# Tuning a nanobody against a DUF6966 protein

The target is a DUF6966 domain-containing protein from Alteromonadales.

Target sequence: MFDDMLSEMIELLKKSGNEHWTNWFQIAYDFNQSGKASESYRKVLGAYGGMGSFNDVFWNLPETEFARLEYLKGEIWNYAKANV

Starting nanobody, numbered sequentially rather than by an antibody scheme: QVQLQESGGGLVQAGGSLRLSCAASGQTLSTYTVGWFRQAPGKEREFVALIRWDGSITYYADSVQGRFTISRDNAETTVYLQMNSLKPEDTAVYYCAAKERGSEGYITTEIYWGQGTQVTVSS

Modelled complex:
Amino acid sequence: MFDDMLSEMIELLKKSGNEHWTNWFQIAYDFNQSGKASESYRKVLGAYGGMGSFNDVFWNLPETEFARLEYLKGEIWNYAKANV
Amino acid sequence: QVQLQESGGGLVQAGGSLRLSCAASGQTLSTYTVGWFRQAPGKEREFVALIRWDGSITYYADSVQGRFTISRDNAETTVYLQMNSLKPEDTAVYYCAAKERGSEGYITTEIYWGQGTQVTVSS
């Protein structure tokens, strides 16, 4: 569920050409896969704060995929926030 | 809450130029990242360009890189899209969109869309 959402968002980030956030969320995914759930949640939440954050981006994607990425962005944050 | 108005669209010959404007009703866009999108007939709306809320970062779709320039005025009330070397393929309804800047510990998911302005590039 959480790892499925991360995996899907990472694929969309790759398609949009956003290497920075692709790598960021890959690290969060890797934490999750190695049983380090708290580290995964904290890494995720670190993307959504401060200047130049994940919140400050519009995606270079067609509207359907753009909308899907925005949905996953919200759901991933909600999950990480609730479980951290 | 944020109401956006686009202007500056119209009919132009291939190779020509237009400047689009995006303004919020009764407020500045100083805390908003603003983007331009377009929707050609029969296609999904697609990203064109963005300017980050602090003006420090701009991004362009590959199809417009080098021809379009996004900027904003010194008062931060209006965001512009300067479109040069226009091609028939640029024909679309152009929309501006605004997303409030992120802050620590909060998510920004809401995107405010304008109503769109038609750009038609004739060959």
């Amino acid at each position: 569920m959480f790892d499925d959402m991360l995996s899907e968002m990472i694929e969309l980030l790759k398609k949009s050409g956003n290497e920075h956030w692709t790598n960021w969320f890959q690290i969060a995914y890797d934490f999750n896969q190695s049983g380090k759930a708290s580290e995964s949640y904290r890494k995720v939440l670190g993307a959504y704060g401060g200047m130049g954050s994940f919140n400050d981006v519009f995606w270079n994607l067609p509207e359907t995929e753009f909308a899907r990425l925005e949905y996953l962005k919200g759901e991933i944050w909600n999950y990480a926030k609730a479980n951290v | 809450q944020v109401q956006l108005q686009e202007s500056g669209g119209g009919l132009v010959q291939a190779g020509g130029s237009l400047r689009l404007s995006c303004a919020a009703s009764g407020q500045t866009l100083s805390t908003y990242t603003v983007g331009w999108f377009r929707q050609a007939p029969g296609k999904e709306r697609e990203f064109v360009a963005l300017i980050r809320w602090d003006g420090s970062i701009t991004y362009y779709a590959d199809s417009v890189q080098g021809r379009f320039t996004i900027s904003r005025d010194n008062a931060e009330t209006t965001v512009y899209l300067q479109m040069n070397s226009l091609k028939p393929e640029d024909t679309a309804v152009y929309y501006c969109a605004a997303k409030e800047r992120g802050s620590e510990g909060y998510i920004t998911t809401e995107i405010y869309w304008g109503q769109g302005t038609q750009v038609t590039v004739s060959s």

Nothing here is measured: every structure and every effect on binding is a computational prediction.

## 1. Would the I107V variant lose grip on the target?

No, its predicted grip stays about the same. Ile107, in the binder's CDR3 loop, rests against the target's Tyr48, Lys73 and Trp77. Valine, one carbon shorter, keeps both aromatic partners and gives up Lys73 at little apparent cost. The starting design remains the reference, the best so far and the basis for the next step.

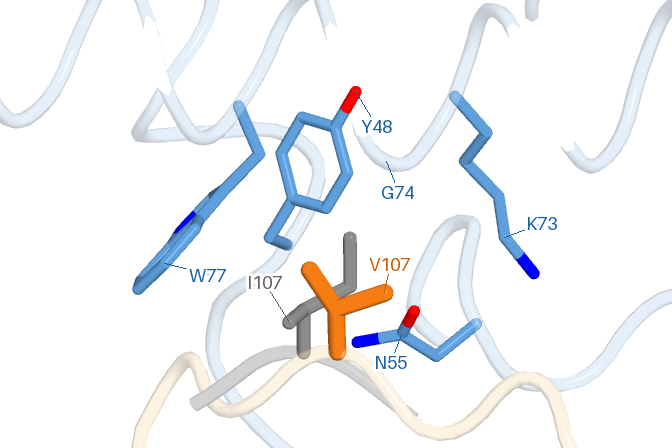
I107V near target Tyr48, Lys73 and Trp77, with the old side chain gray, the new one orange and target residues blue. Only one of the repeated predictions is pictured each time, with dashes for its possible hydrogen bonds; some don't hold up in repeat predictions, and the text doesn't count them.

## 2. Is T109Y an upgrade?

No, it is a predicted downgrade. Thr109 in CDR3 only grazes the target's Glu70, and the tyrosine variant cannot be placed reliably. The ring may be too bulky here, but no contacts confirm that. Threonine stays.

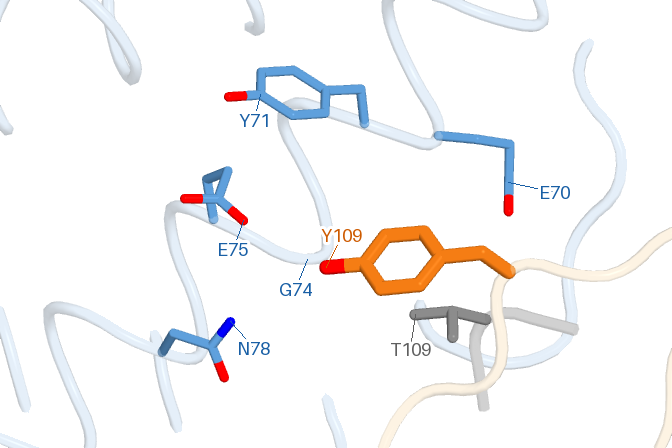
T109Y beside target Glu70, Tyr71 and Gly74.

## 3. Is the I107G variant predicted to be the better binder?

Yes, and it becomes the reference. Glycine gives up isoleucine's packing, while its backbone forms a hydrogen bond to the target's Lys73. The binder's Glu104 gains backbone hydrogen bonds to target Tyr48 and Trp77, although binder Trp53 loses touch with target Met51. Removing the side chain probably lets the loop's main chain settle against this surface.

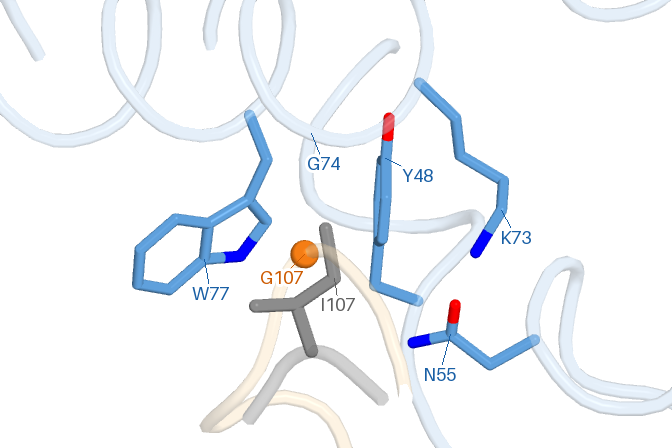
I107G with target Tyr48, Lys73 and Trp77.

## 4. Should G107W be avoided?

Yes, predicted binding drops. Tryptophan spreads across the target's Tyr48, Asn55, Lys73, Gly74 and Trp77, and binder Trp53 regains target Met51. But the hydrogen bonds gained in step 3 vanish, as does one from binder Lys99 to target Val57. Extra packing seems a poor trade for these bonds, so glycine stays.

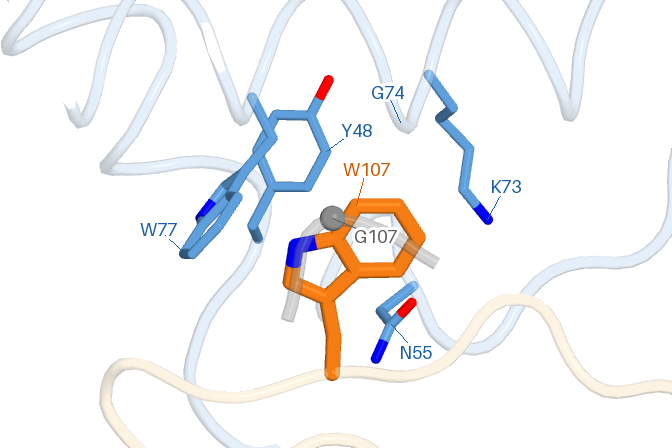
G107W near target Tyr48, Lys73 and Trp77, with the old binder laid onto the new pose.

## 5. Would the Y106R variant lose grip on the target?

No, its modelled grip tightens, and it becomes the reference. Both residues hydrogen-bond to the target's Asn55 through the CDR3 backbone. Elsewhere, binder Trp53 and Thr109 now lean on target Met51 and Asn55, respectively. The arginine side chain gains no contact of its own, so the benefit may be indirect.

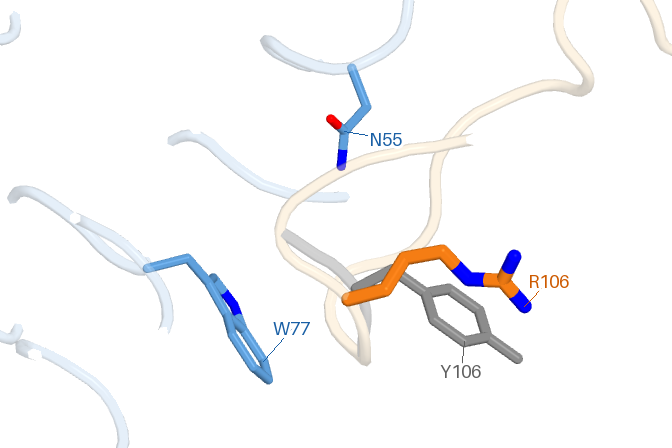
Y106R beside target Asn55 and Trp77.

## 6. Is T109S an upgrade?

No, the prediction is more of a sidegrade. Lacking threonine's methyl group, serine only brushes the target's Asn55, and binder Gly107 loses its hydrogen bond to target Lys73. Neither contact seems decisive. The reference is unchanged.

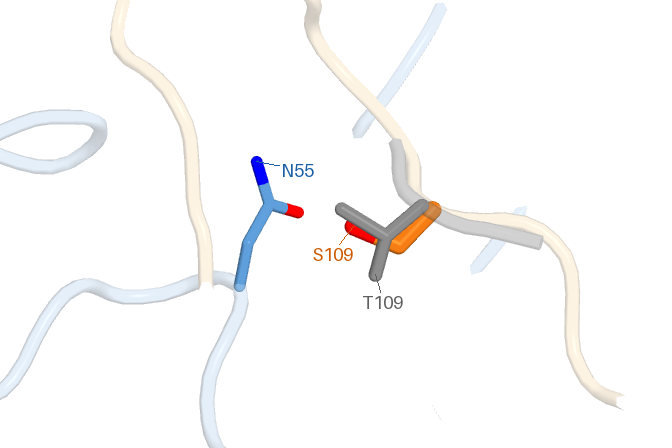
T109S next to target Asn55.

## 7. Is the variant with K99R, G105F and T109S predicted to bind better?

Yes, it is, and all three CDR3 substitutions enter the reference. Like lysine, Arg99 forms a salt bridge with the target's Glu70, lies against Phe58 and bonds to the Val57 backbone, though it drops a bond to Asn55. Phe105 only skims target Trp77, as glycine does, and Ser109 eases off target Asn55.

Binder Thr33 gains packing and a hydrogen bond with target Asp56, and binder Thr108 bonds to target Glu70. The bonds from binder Glu104 to target Tyr48 and binder Gly107 to target Lys73 disappear. T109S alone is neutral, but the gain cannot be assigned to any single substitution.

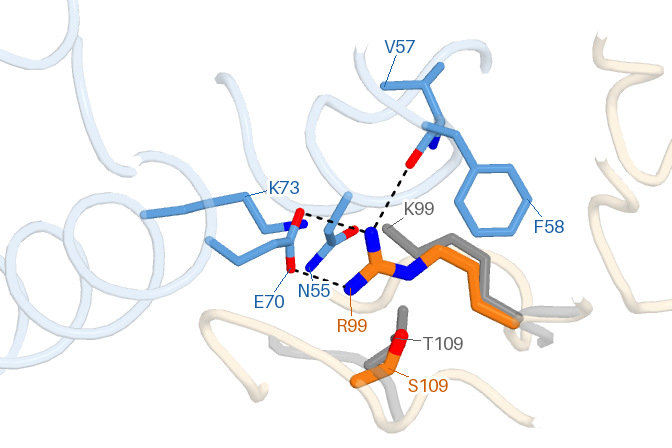
K99R and T109S with target Asn55, Val57, Phe58 and Glu70.

## 8. Should the combination of G102K, T108N and S109G be avoided?

Yes, predicted binding drops sharply, and the reference stands. In CDR3, Lys102 keeps the backbone bond to target Asp56, Asn108 bonds to target Glu70's backbone instead of its side chain, and Gly109 makes no lasting contact. Despite some new contacts nearby, binder Thr33 and Arg52 stop packing against target Asp56, and binder Glu104 loses its bond to target Trp77. This step cannot separate the three effects.

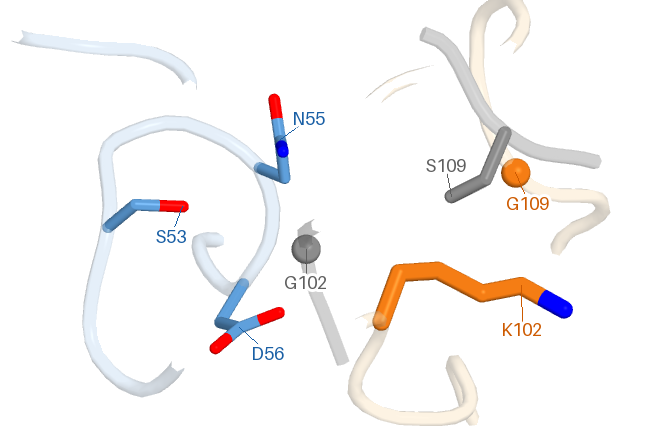
G102K and S109G near target Ser53, Asn55 and Asp56.

## 9. Would the I111F variant lose grip on the target?

Yes, its predicted grip loosens greatly. Ile111 in CDR3 nestles against the target's Phe58 and Phe66, whereas the phenylalanine variant has no trustworthy placement. Both side chains are hydrophobic, so size or shape is the likely problem. Isoleucine stays.

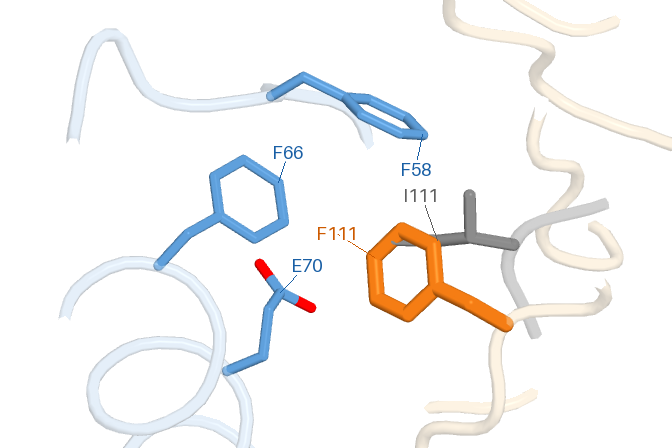
I111F beside target Phe58, Phe66 and Glu70.

## 10. Is G102E an upgrade?

No, it is a large predicted downgrade and is dropped. Glutamate keeps glycine's backbone bond to the target's Asp56 and adds packing against Gly49 and Asn55, yet binder Glu104 loses its bond to target Trp77. A negative charge near Asp56 could be unwelcome, or any side chain here could reshape the loop.

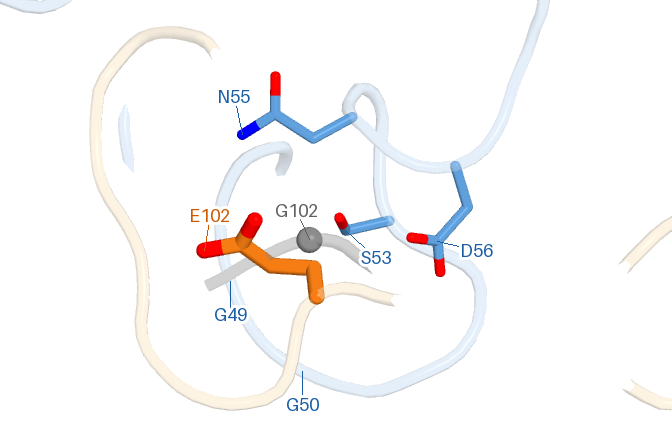
G102E with target Gly49, Asn55 and Asp56.

## 11. Is the G102S variant predicted to be the better binder?

No, it is predicted to be far worse. The backbone bond to target Asp56 survives, and binder Phe105 gains target Tyr48 and Gly49. However, binder Arg52 leaves Asp56, and binder Glu104 again loses target Trp77. Since even small, neutral serine fares badly, the loop probably needs glycine's backbone freedom. Gly102 stays.

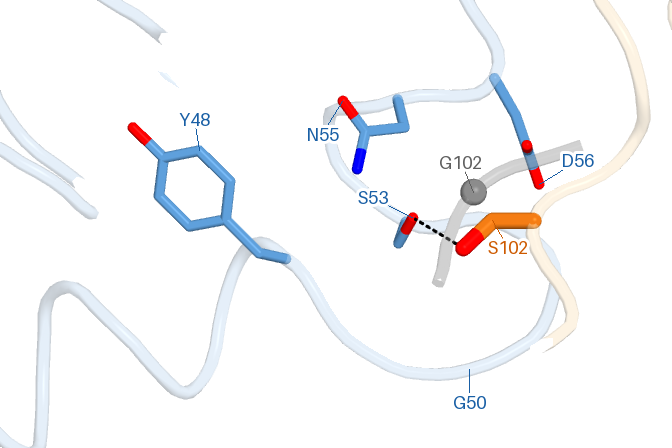
G102S near target Tyr48, Asn55 and Asp56.

## 12. Should R99S be avoided?

Yes, computed binding falls steeply. The binder's Arg99 engages target Val57, Phe58 and Glu70, while the serine variant yields no dependable structure of the complex. Serine is short and uncharged, so it presumably cannot span those partners. The reference keeps arginine.

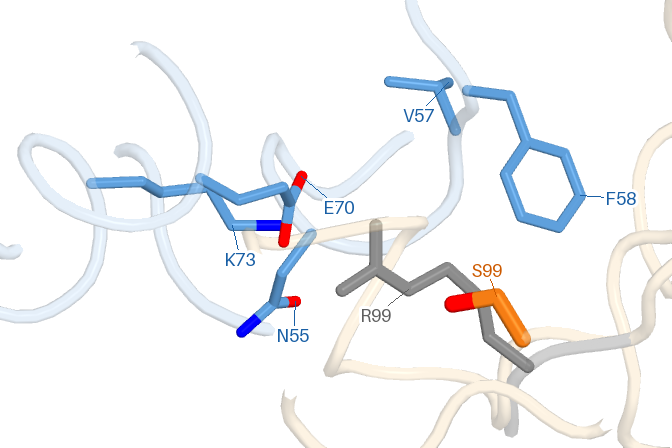
R99S laid onto the earlier design's pose, with target Val57, Phe58 and Glu70.

## 13. Would the T108I variant lose grip on the target?

Yes, its modelled grip loosens considerably. Isoleucine sits against the target's Glu70 and Lys73 but has no hydroxyl for threonine's hydrogen bond to Glu70. Binder Arg106 also loses its backbone bond to target Asn55, though binder Glu104 regains target Tyr48. This charged patch appears to prefer a polar partner, and threonine stays.

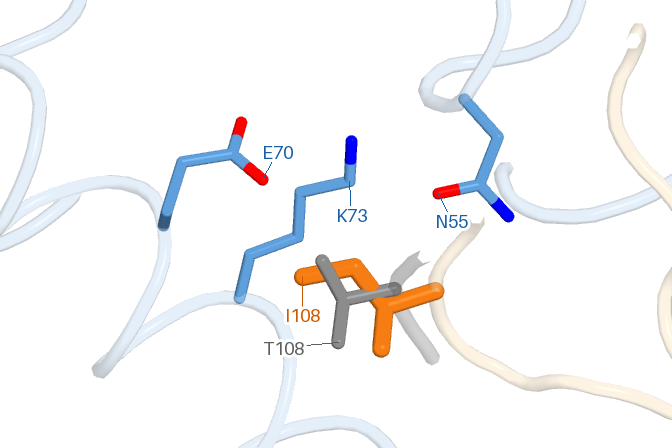
T108I beside target Asn55, Glu70 and Lys73.

## 14. Is R99L an upgrade?

No, it is a major predicted downgrade, so the reference holds. Leucine touches the target's Asp56, Val57 and Phe58 but forms neither the Glu70 salt bridge nor the Val57 hydrogen bond. Binder Thr108 also loses its bond to Glu70. Together with serine's result, this suggests that the position needs a long, positive side chain.

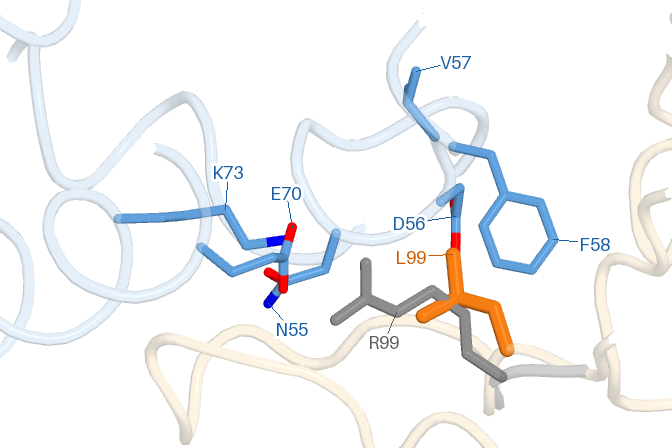
R99L with target Asp56, Val57, Phe58 and Glu70.

## 15. Is the variant with T33K, V34E and T108E predicted to bind better?

No, it is predicted to be much worse and is set aside. In the reference, CDR1's Thr33 contacts target Asp56 and Phe58, its neighbor Val34 grazes Phe58, and binder Thr108 bonds to target Glu70. The variant's placement is too uncertain to explain the loss. Its Glu108 might repel Glu70, but any of the new charges could be responsible.

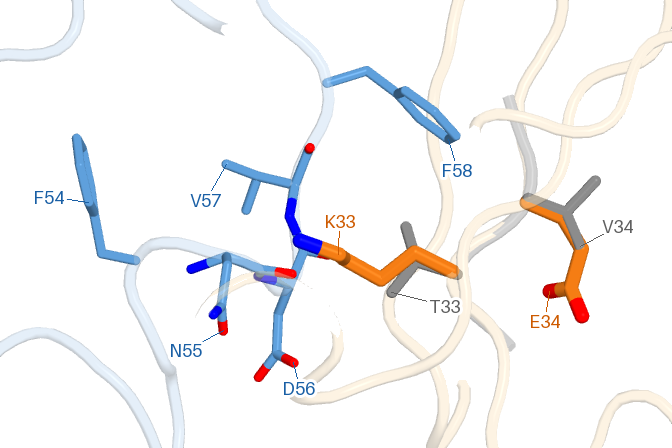
T33K and V34E laid onto the earlier design's pose, near target Asp56 and Phe58.

## 16. Should G107D be avoided?

Yes, expected binding drops a long way. Where glycine makes only light contact, aspartate lies against the target's Trp77 and bonds through its backbone to Asn55. The bonds from binder Glu104 to target Trp77 and binder Thr108 to target Glu70 are lost. Again, a side chain here seems to disturb how the loop sits, and glycine stays.

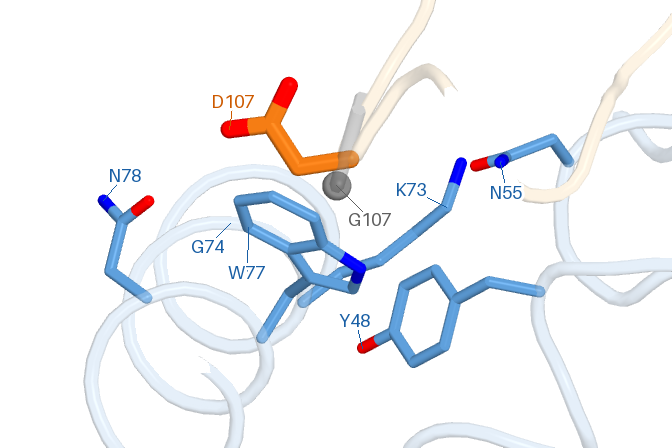
G107D among target Tyr48, Asn55, Lys73 and Trp77.

## What this target wants from a binder

The best design is the reference from step 7, carrying K99R, G105F, Y106R, I107G and T109S. It is predicted to bind far better than the start, with moderate confidence in its modelled interface.

Final sequence: QVQLQESGGGLVQAGGSLRLSCAASGQTLSTYTVGWFRQAPGKEREFVALIRWDGSITYYADSVQGRFTISRDNAETTVYLQMNSLKPEDTAVYYCAARERGSEFRGTSEIYWGQGTQVTVSS

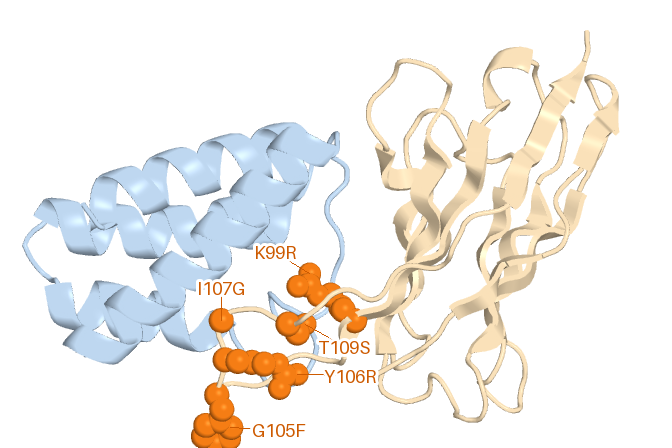
The final complex, with the target pale blue, the binder pale orange and side chains that differ from the start as orange spheres.

The predictions favor a hydrophobic cradle for the target's Phe58, lined by binder Phe37, Phe47, Leu50, Ala97 and Ile111. Of these, only position 111 is varied, and isoleucine does far better than phenylalanine. Binder Glu44 and Arg45 hold target Pro62 to Thr64, while binder Thr33, Arg52 and Trp53 surround target Asp56, though none is tested alone.

At the target's Glu70, the predictions favor polar partners: a long, positive side chain at binder position 99 and threonine's hydroxyl at 108. Hydrophobic replacements at either position fare badly, as does serine at 99.

Elsewhere in CDR3, they favor glycine at 102 and 107, where every alternative tried lacks the backbone bond from binder Glu104 to target Trp77. Arginine is preferred to tyrosine at 106, and serine or threonine to tyrosine at 109. Above all, the predictions argue against adding side-chain packing in this loop at the expense of its hydrogen bonds.